# Designing a minibinder for a putative pre-16S rRNA nuclease

The target is a putative pre-16S rRNA nuclease from Ralstonia pickettii. Its site consists of a helix, the loop that follows and a strand, faced by two helices of a 76-residue minibinder.

Target sequence: MPEPARPATASVPVEGTLLAFDYGEKRIGVALGNTVSRSARALETIPNRSVDFRFAQISRLVGEWQPVGFVVGMPVHPDGEEQPMIKLAKRFGNQLLGRYGLPVTWVDERYSSIAAQDAGASDDVLDAEAARIILQQFFDEHA

Starting binder: MSIDDLSDEVFDEVFDLAEERNGGRPVSQERQNEIGMALHRVFQAEKEEMRRAAIEDVSEDTEARYRAHGQRILNQ

Structure prediction before any mutation:
Amino acid sequence: MPEPARPATASVPVEGTLLAFDYGEKRIGVALGNTVSRSARALETIPNRSVDFRFAQISRLVGEWQPVGFVVGMPVHPDGEEQPMIKLAKRFGNQLLGRYGLPVTWVDERYSSIAAQDAGASDDVLDAEAARIILQQFFDEHA
Amino acid sequence: MSIDDLSDEVFDEVFDLAEERNGGRPVSQERQNEIGMALHRVFQAEKEEMRRAAIEDVSEDTEARYRAHGQRILNQ
């Protein structure tokens, strides 16, 4: 009996669902996208109450959507100074990688969450929309 | 502490050290995913062993071994 087929060496462009995150101290915006359609949509916002709580919610989403990878927004260094959110976003992506073993792509978004907040929408809408923008940027950059 | 808690800490420590060794600059995303998936396989194996043994908390000896293992993976 031949060995089961395994994905080729191209682990990242496996066709499937991606989950994208805009990590914040109070809330995590979540977006969903498909590598075939290459379009993103805002999905939901998770309260960032505790490590156990946020990963219980992310595990629910992973079970529901069965993503092939993750995208995490990374605030760029706008003034060259250390930014606390950069460290938190890096830690969050590292946790996704360690807990789920799926590839994580960090997308540099200069002021992405700030720009979304300036749009005047509610916090829940802003966070999920910021995640959508991050995921759409990922699709645009990885054509 | 749980094995998931240890994994979070070891991943954080390993990637902080990788950046430090790289002159304070992030390693490539490909290298980060390579290191991370290698570490994930190690932690999944330990998690499965603990589940079979009905062990919920990581011992101090196990903690020390896995922090050292994280260092070894980084040096590859």

All structures and binding outcomes here are computed rather than measured. Residues numbered 90 and above belong to the target, and lower numbers belong to the binder unless stated otherwise.

## Along the target helix

How is a mutant with Asp4 to Trp and Asp8 to Gln expected to compare with the starting design? Binding is likely far weaker. Trp4 still rests against Arg99, but Gln8 loses the aspartate's salt bridge to Arg99 and hydrogen bond to Gln95. Removing negative charge beside an arginine is a plausible cause, though either substitution could contribute.

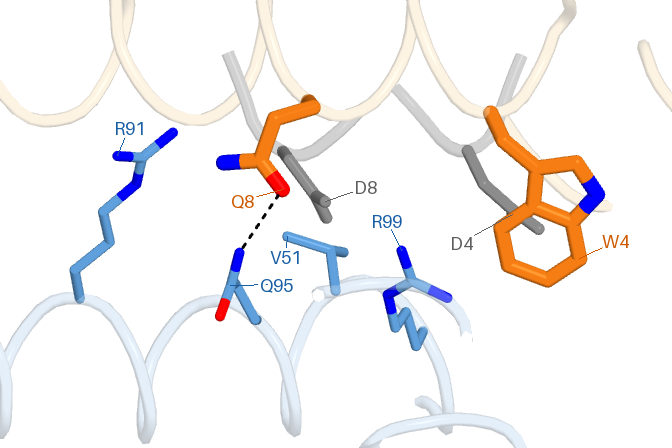
Asp4 to Trp and Asp8 to Gln near target Gln95 and Arg99, with old side chains gray, new ones orange and target residues blue. These views use one predicted model apiece and draw its polar contacts as dashes; some don't hold up in repeat predictions, and the text doesn't count them.

Is it correct that Asp12 to Glu with Gln44 to Asn outperforms the starting design? No, predicted binding is on par. The longer Glu12 keeps the salt bridge to Arg91 but no longer packs against it, and position 44 loses only a glancing contact with Arg99. Neither substitution is kept.

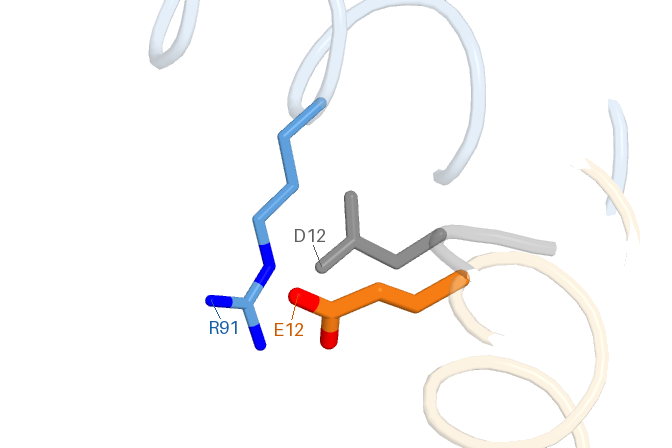
Asp12 to Glu beside target Arg91.

Is it true that Asp4 to Ser with Glu19 to Gln boosts affinity? No, computed affinity stays about level. The small Ser4 only grazes Arg99, and Gln19 gives up a marginal contact with Lys90. Neither acid seems essential in the starting design, which remains the best design so far.

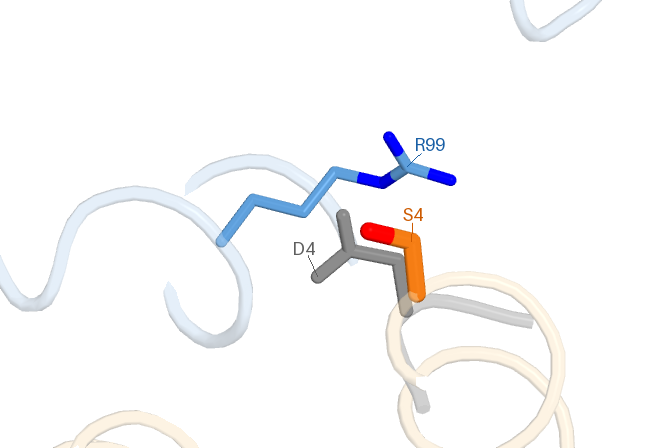
Asp4 to Ser beside target Arg99.

Would Asp12 to Asn, Gln32 to Arg and Gln44 to Ala hurt the binder's grip? No, they are predicted to improve it. Asn12 stays against Arg91 but trades its salt bridge for a hydrogen bond to Asn94. Arg32 also bonds to Asn94 while remaining against Trp106, and Ala44 makes no lasting contact.

The amide of Asn94 can both donate and accept hydrogen bonds, so its new partners may explain the gain. All three substitutions are carried forward.

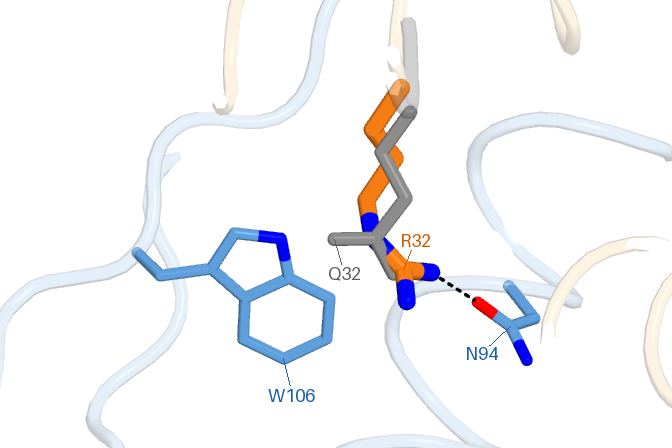
Gln32 to Arg with target Asn94 and Trp106.

## Around Leu97 and the strand edge

Would a mutant with Phe11 to Met, Glu19 to Gly and Asn33 to His be preferred over the best design so far? No, it is predicted to bind far worse. The substitutions remove an aromatic ring from Leu97 and Gly98, an acid now paired with Lys90, and an amide bonded to the backbone of target Ala10 and Val104. The mutant cannot be placed reliably, so its own contacts are unknown.

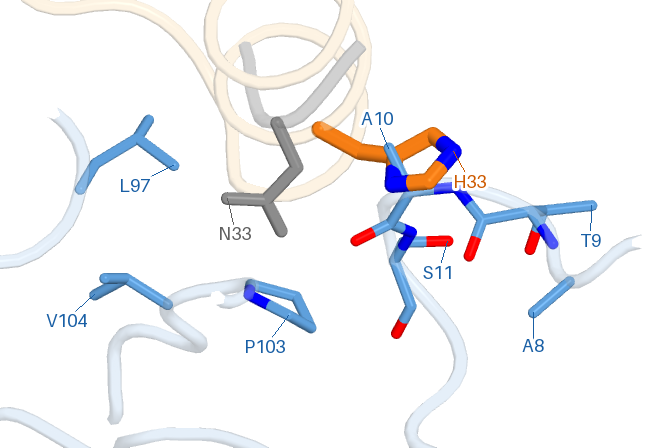
Asn33 to His, laid onto the earlier design's pose, near target Ala10, Pro103 and Val104.

What is the expected outcome of Phe11 to Tyr with Asn33 to Phe? Binding is likely much poorer than in the best design so far. Tyr11 gains a hydrogen bond to the Gly98 backbone but leaves Leu97. Phe33 lies against target Ala10, Leu97 and Pro103, yet its ring cannot replace the asparagine's hydrogen bonds. Gln29 also loses Trp106, suggesting a loosened hold on the strand.

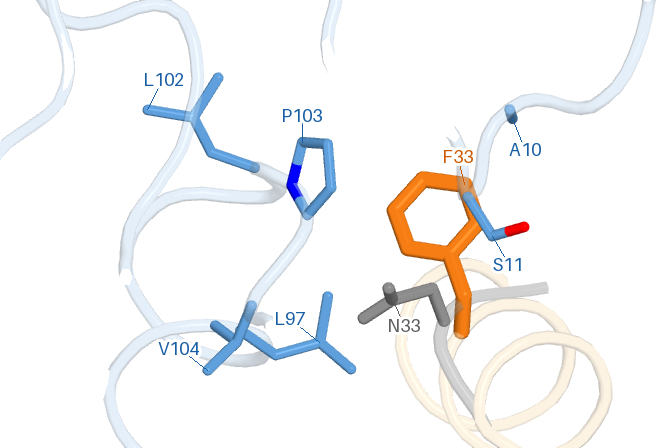
Asn33 to Phe among target Ala10, Leu97, Pro103 and Val104.

Does Phe11 to Tyr with Gly36 to Pro outperform the best design so far? No, it falls far behind in the prediction, and no dependable complex emerges. Phe11 covers Leu97, and Gly36 just brushes it. An added hydroxyl may suit this nonpolar spot poorly, and proline may distort the second helix.

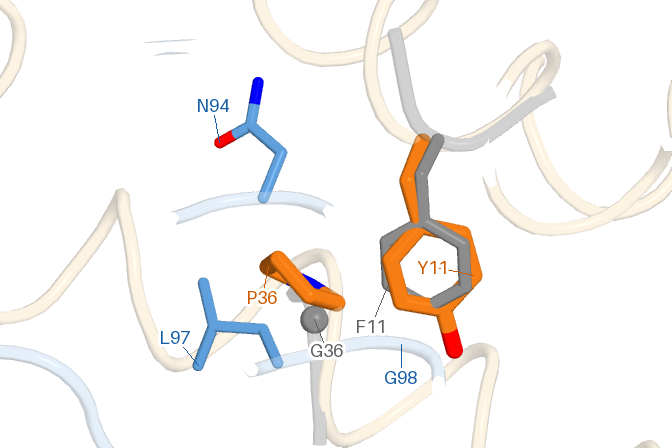
Phe11 to Tyr and Gly36 to Pro near target Leu97 and Gly98.

Is it true that Asp8 to Thr, Asn33 to Trp and Met37 to His raise affinity? No, predicted affinity drops sharply, and the binding geometry is uncertain. Threonine lacks the charge that pairs Asp8 with Arg99, tryptophan may be too bulky for Asn33's place beside Val104, and histidine is more polar than the methionine lying on Pro103.

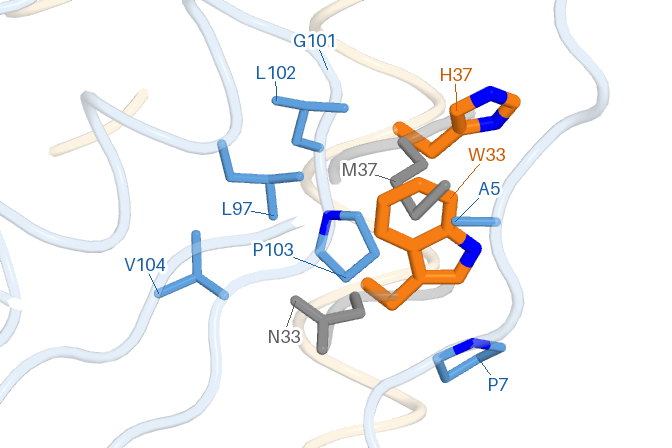
Asn33 to Trp and Met37 to His near target Leu97, Pro103 and Val104.

Would Asn12 to Phe, Arg32 to His and Gly36 to Ala hurt the grip? Yes, they are expected to weaken it greatly. Both hydrogen-bond partners of Asn94 are replaced, and a methyl group is added near Leu97. Lost bonds or crowding could be responsible, but there is no trustworthy structure to show which.

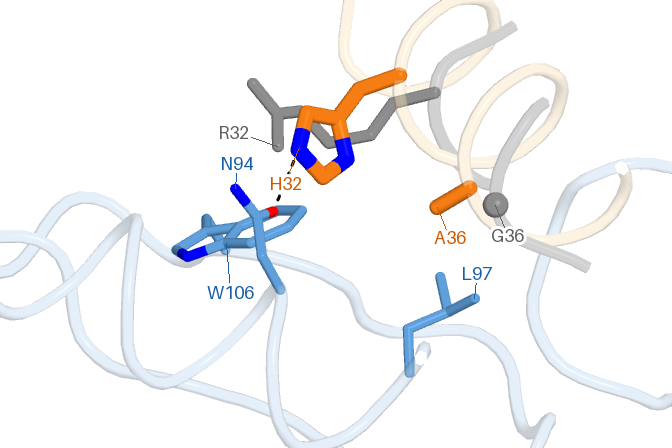
Arg32 to His and Gly36 to Ala near target Asn94, Leu97 and Trp106.

## The target helix and its adjoining loop

Would Ser7 to Ile, Met37 to Leu and Ala38 to Pro be preferred over the best design so far? Yes, this mutant is predicted to bind better. Where Ser7 makes no stable contact, Ile7 reaches Gly98 and Arg99, and nearby Asp4 gains a salt bridge to Arg99. Position 37 shifts from Pro103 to Leu97 and Gly101, while Pro38 stays off the target.

The added nonpolar packing may outweigh the contacts that Gln29 loses with Trp106 and Asn33 with Pro103. All three substitutions are kept, though none can be credited alone.

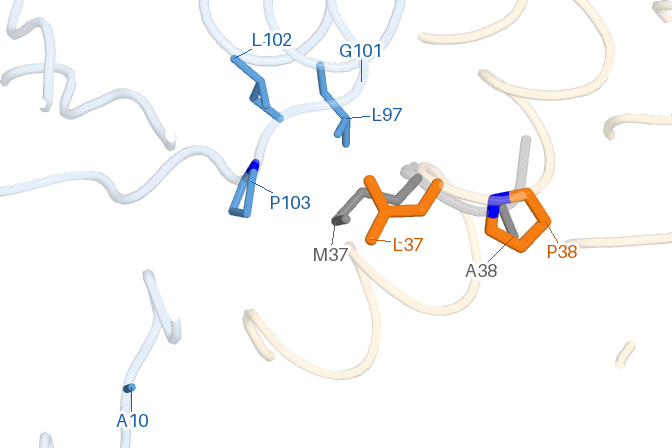
Met37 to Leu and Ala38 to Pro near target Leu97, Gly101 and Pro103.

How are Asp8 to Glu, Glu19 to Asp and Gln29 to Arg expected to affect this new design? Binding is likely impaired by a wide margin. Asp19 keeps the Lys90 salt bridge and Arg29 gains a hydrogen bond to Thr105, but Glu8 loses the bond to Gln95 and the bridge to Arg99. Since its charge is unchanged, length may matter at position 8.

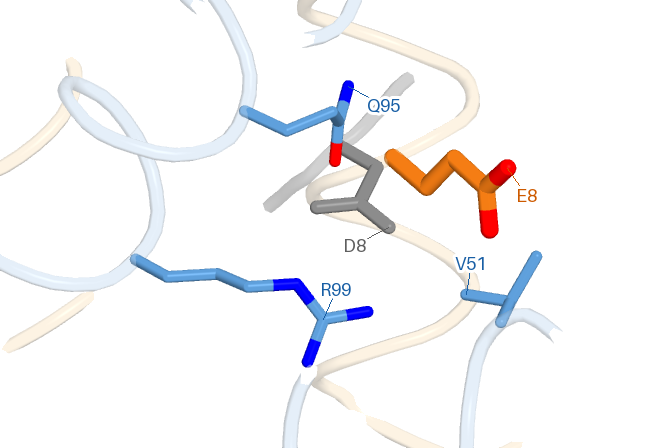
Asp8 to Glu beside target Gln95 and Arg99.

Is it correct that Phe15 to His with Asn33 to Pro beats the best design so far? No, its modelled binding is far worse. His15 keeps the ring's contact with Asn94 but loses Leu97, and Pro33 drops a faint contact with Pro103. Hydrogen bonds from Asp8 to Gln95 and His40 to Gly101 also disappear. Poorer nonpolar cover and a strained helix are both plausible causes.

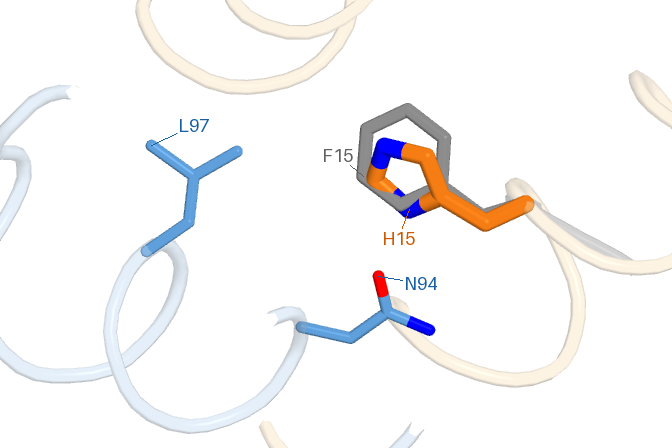
Phe15 to His beside target Asn94 and Leu97.

Is it true that Ile7 to Gln, Asp8 to Asn and Glu19 to Tyr increase affinity? No, computed affinity falls steeply, and the mutant finds no convincing position on the target. It gives up the nonpolar side chain on Gly98 and the acids paired with Arg99 and Lys90, which may loosen both ends of the first helix.

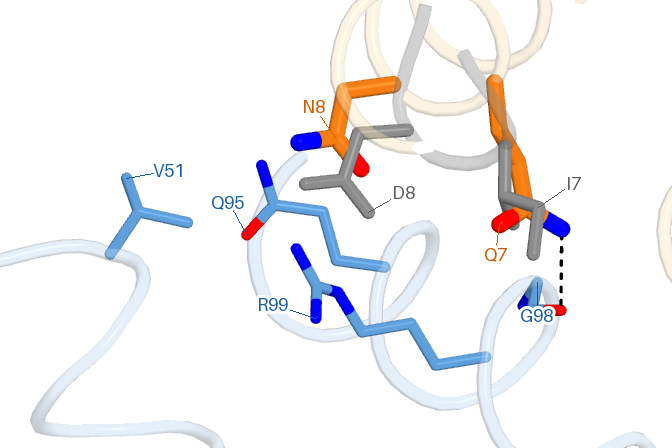
Ile7 to Gln and Asp8 to Asn near target Gln95, Gly98 and Arg99.

Would Asp8 to Glu with Asn12 to Asp hurt the grip? Yes, predicted binding is much weaker. Asp12 regains the Arg91 salt bridge at the cost of the Asn94 hydrogen bond, and Glu8 again touches Gln95 without making either of the aspartate's polar links. This second loss with Glu8 supports the inference about length, without isolating it.

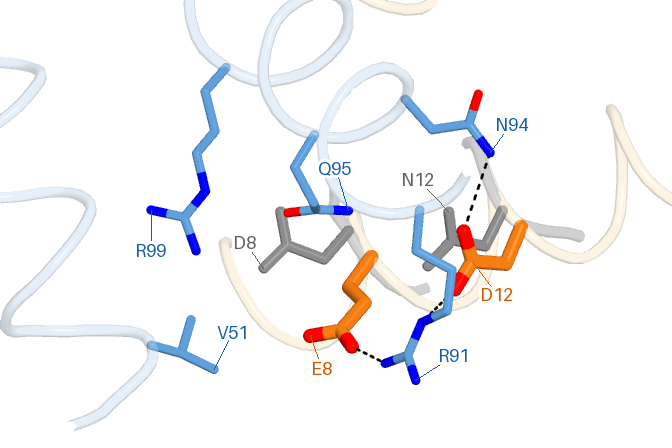
Asp8 to Glu and Asn12 to Asp with target Arg91, Asn94, Gln95 and Arg99.

Would Ile7 to Glu, Phe11 to Thr and Leu37 to Val be preferred? No, the best design so far is predicted to bind far better. Glu7 keeps Arg99 but loses Gly98, Thr11 meets Asn94 instead of Leu97 and Gly98, and Val37 scarcely reaches Leu97 or Gly101. The smaller side chains at 11 and 37 probably leave the patch underfilled, and Asp4, Asp8 and Asn12 also lose polar links.

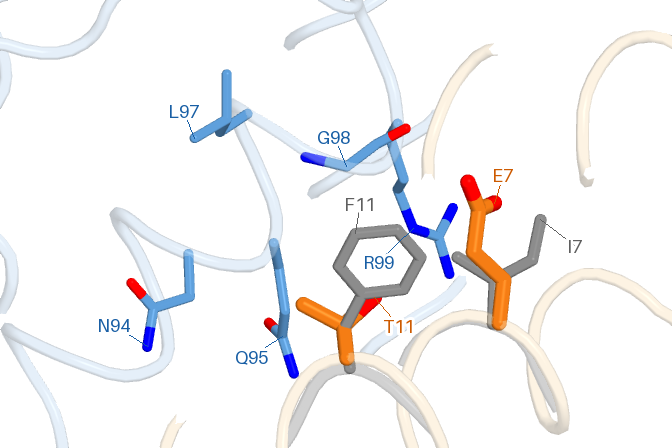
Ile7 to Glu and Phe11 to Thr near target Asn94, Leu97, Gly98 and Arg99.

## The strand and its neighbours

What is the expected outcome of Gln29 to Asn with Ala54 to Gly? Binding is likely improved over the best design so far. Gln29 only skims the strand, whereas the shorter Asn29 sits against Thr105 and Trp106 and hydrogen bonds to the Trp106 backbone. Pro26 now meets Trp106, and Asn33 recovers its Pro103 contact and its bond to Val104.

Gly54 lies in a loop with no lasting target contact, so Asn29 is the likelier cause. Both substitutions are carried forward.

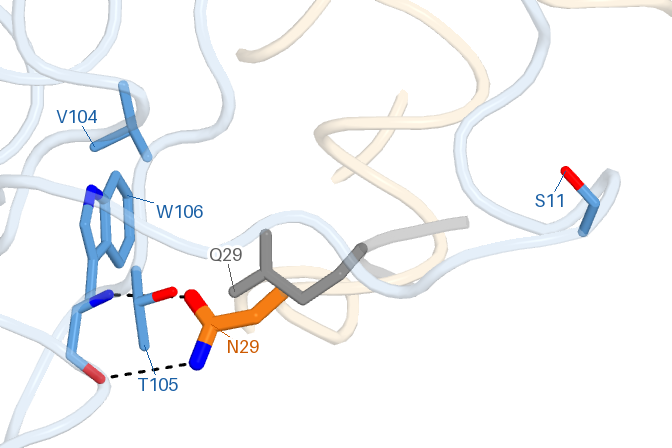
Gln29 to Asn beside target Val104, Thr105 and Trp106.

Does Phe11 to Arg with Leu37 to Gln outperform this new design? No, it is predicted to do far worse, with no reliable bound arrangement. Phe11 and Leu37 share Leu97, and Leu37 also covers Gly101, Leu102 and Pro103. Charged or polar groups are probably costly to bury against this surface.

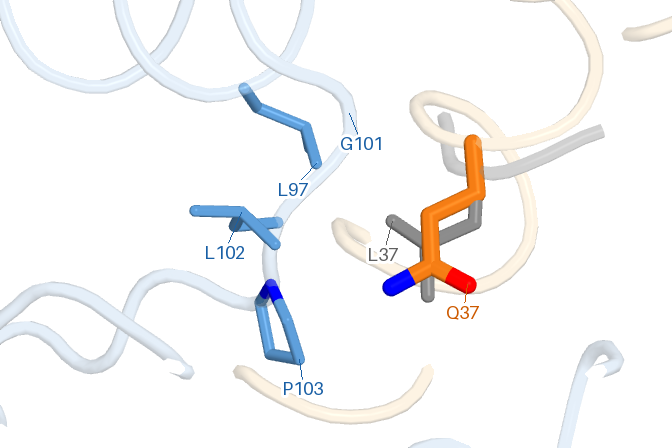
Leu37 to Gln near target Leu97, Gly101, Leu102 and Pro103.

Is it true that Asp8 to Thr, Asp16 to Glu and Asn29 to Ser boost affinity? No, predicted affinity goes down greatly. Glu16 preserves the Arg91 salt bridge and Ser29 the backbone bond, but positions 26 and 29 stop packing against Trp106. Thr8 loses the Gln95 hydrogen bond and the Arg99 bridge, so either end of the interface could account for the decline.

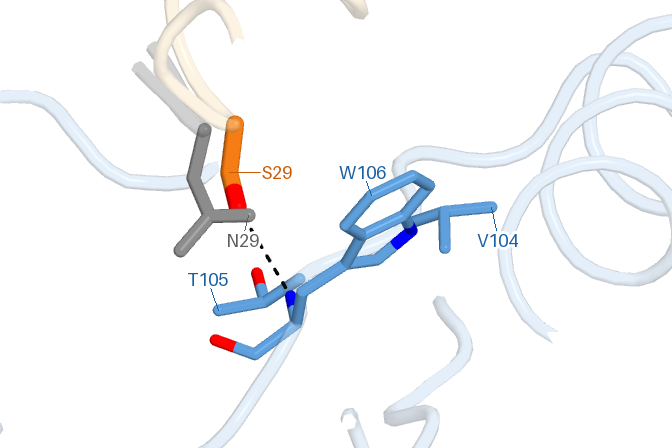
Asn29 to Ser beside target Val104, Thr105 and Trp106.

## The whole interface

The best design overall carries Ser7 to Ile, Asp12 to Asn, Gln29 to Asn, Gln32 to Arg, Met37 to Leu, Ala38 to Pro, Gln44 to Ala and Ala54 to Gly. It is predicted to bind far better than the start, with a confidently modelled interface.

Final binder: MSIDDLIDEVFNEVFDLAEERNGGRPVSNERRNEIGLPLHRVFAAEKEEMRRAGIEDVSEDTEARYRAHGQRILNQ

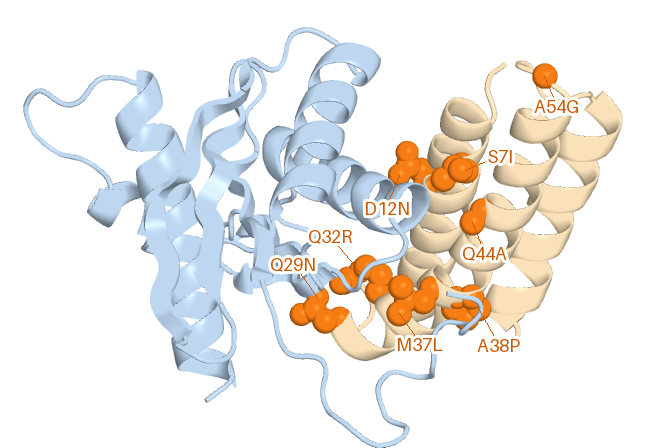
The final complex, with the target pale blue, the binder pale orange and side chains that differ from the start as orange spheres.

Because substitutions come in groups, each position's preference is an inference. At the centre, the predictions favor substantial nonpolar side chains: Ile7, Phe11, Phe15 and Leu37 cover Leu97, Gly98 and the loop, where His40 adds hydrogen bonds to the backbone.

Along the target helix they favor a short acid, Asp8, for Gln95 and Arg99, and an amide, Asn12, for Asn94, with Asp4, Asp16 and Glu19 meeting the surrounding positive charges. Along the strand they favor the short amides Asn29 and Asn33 for backbone hydrogen bonds, with Pro26 and Arg32 against Trp106.

The predictions argue against lengthening or neutralizing Asp8, making the central side chains smaller or more polar, placing rings at position 33, and enlarging Gly36.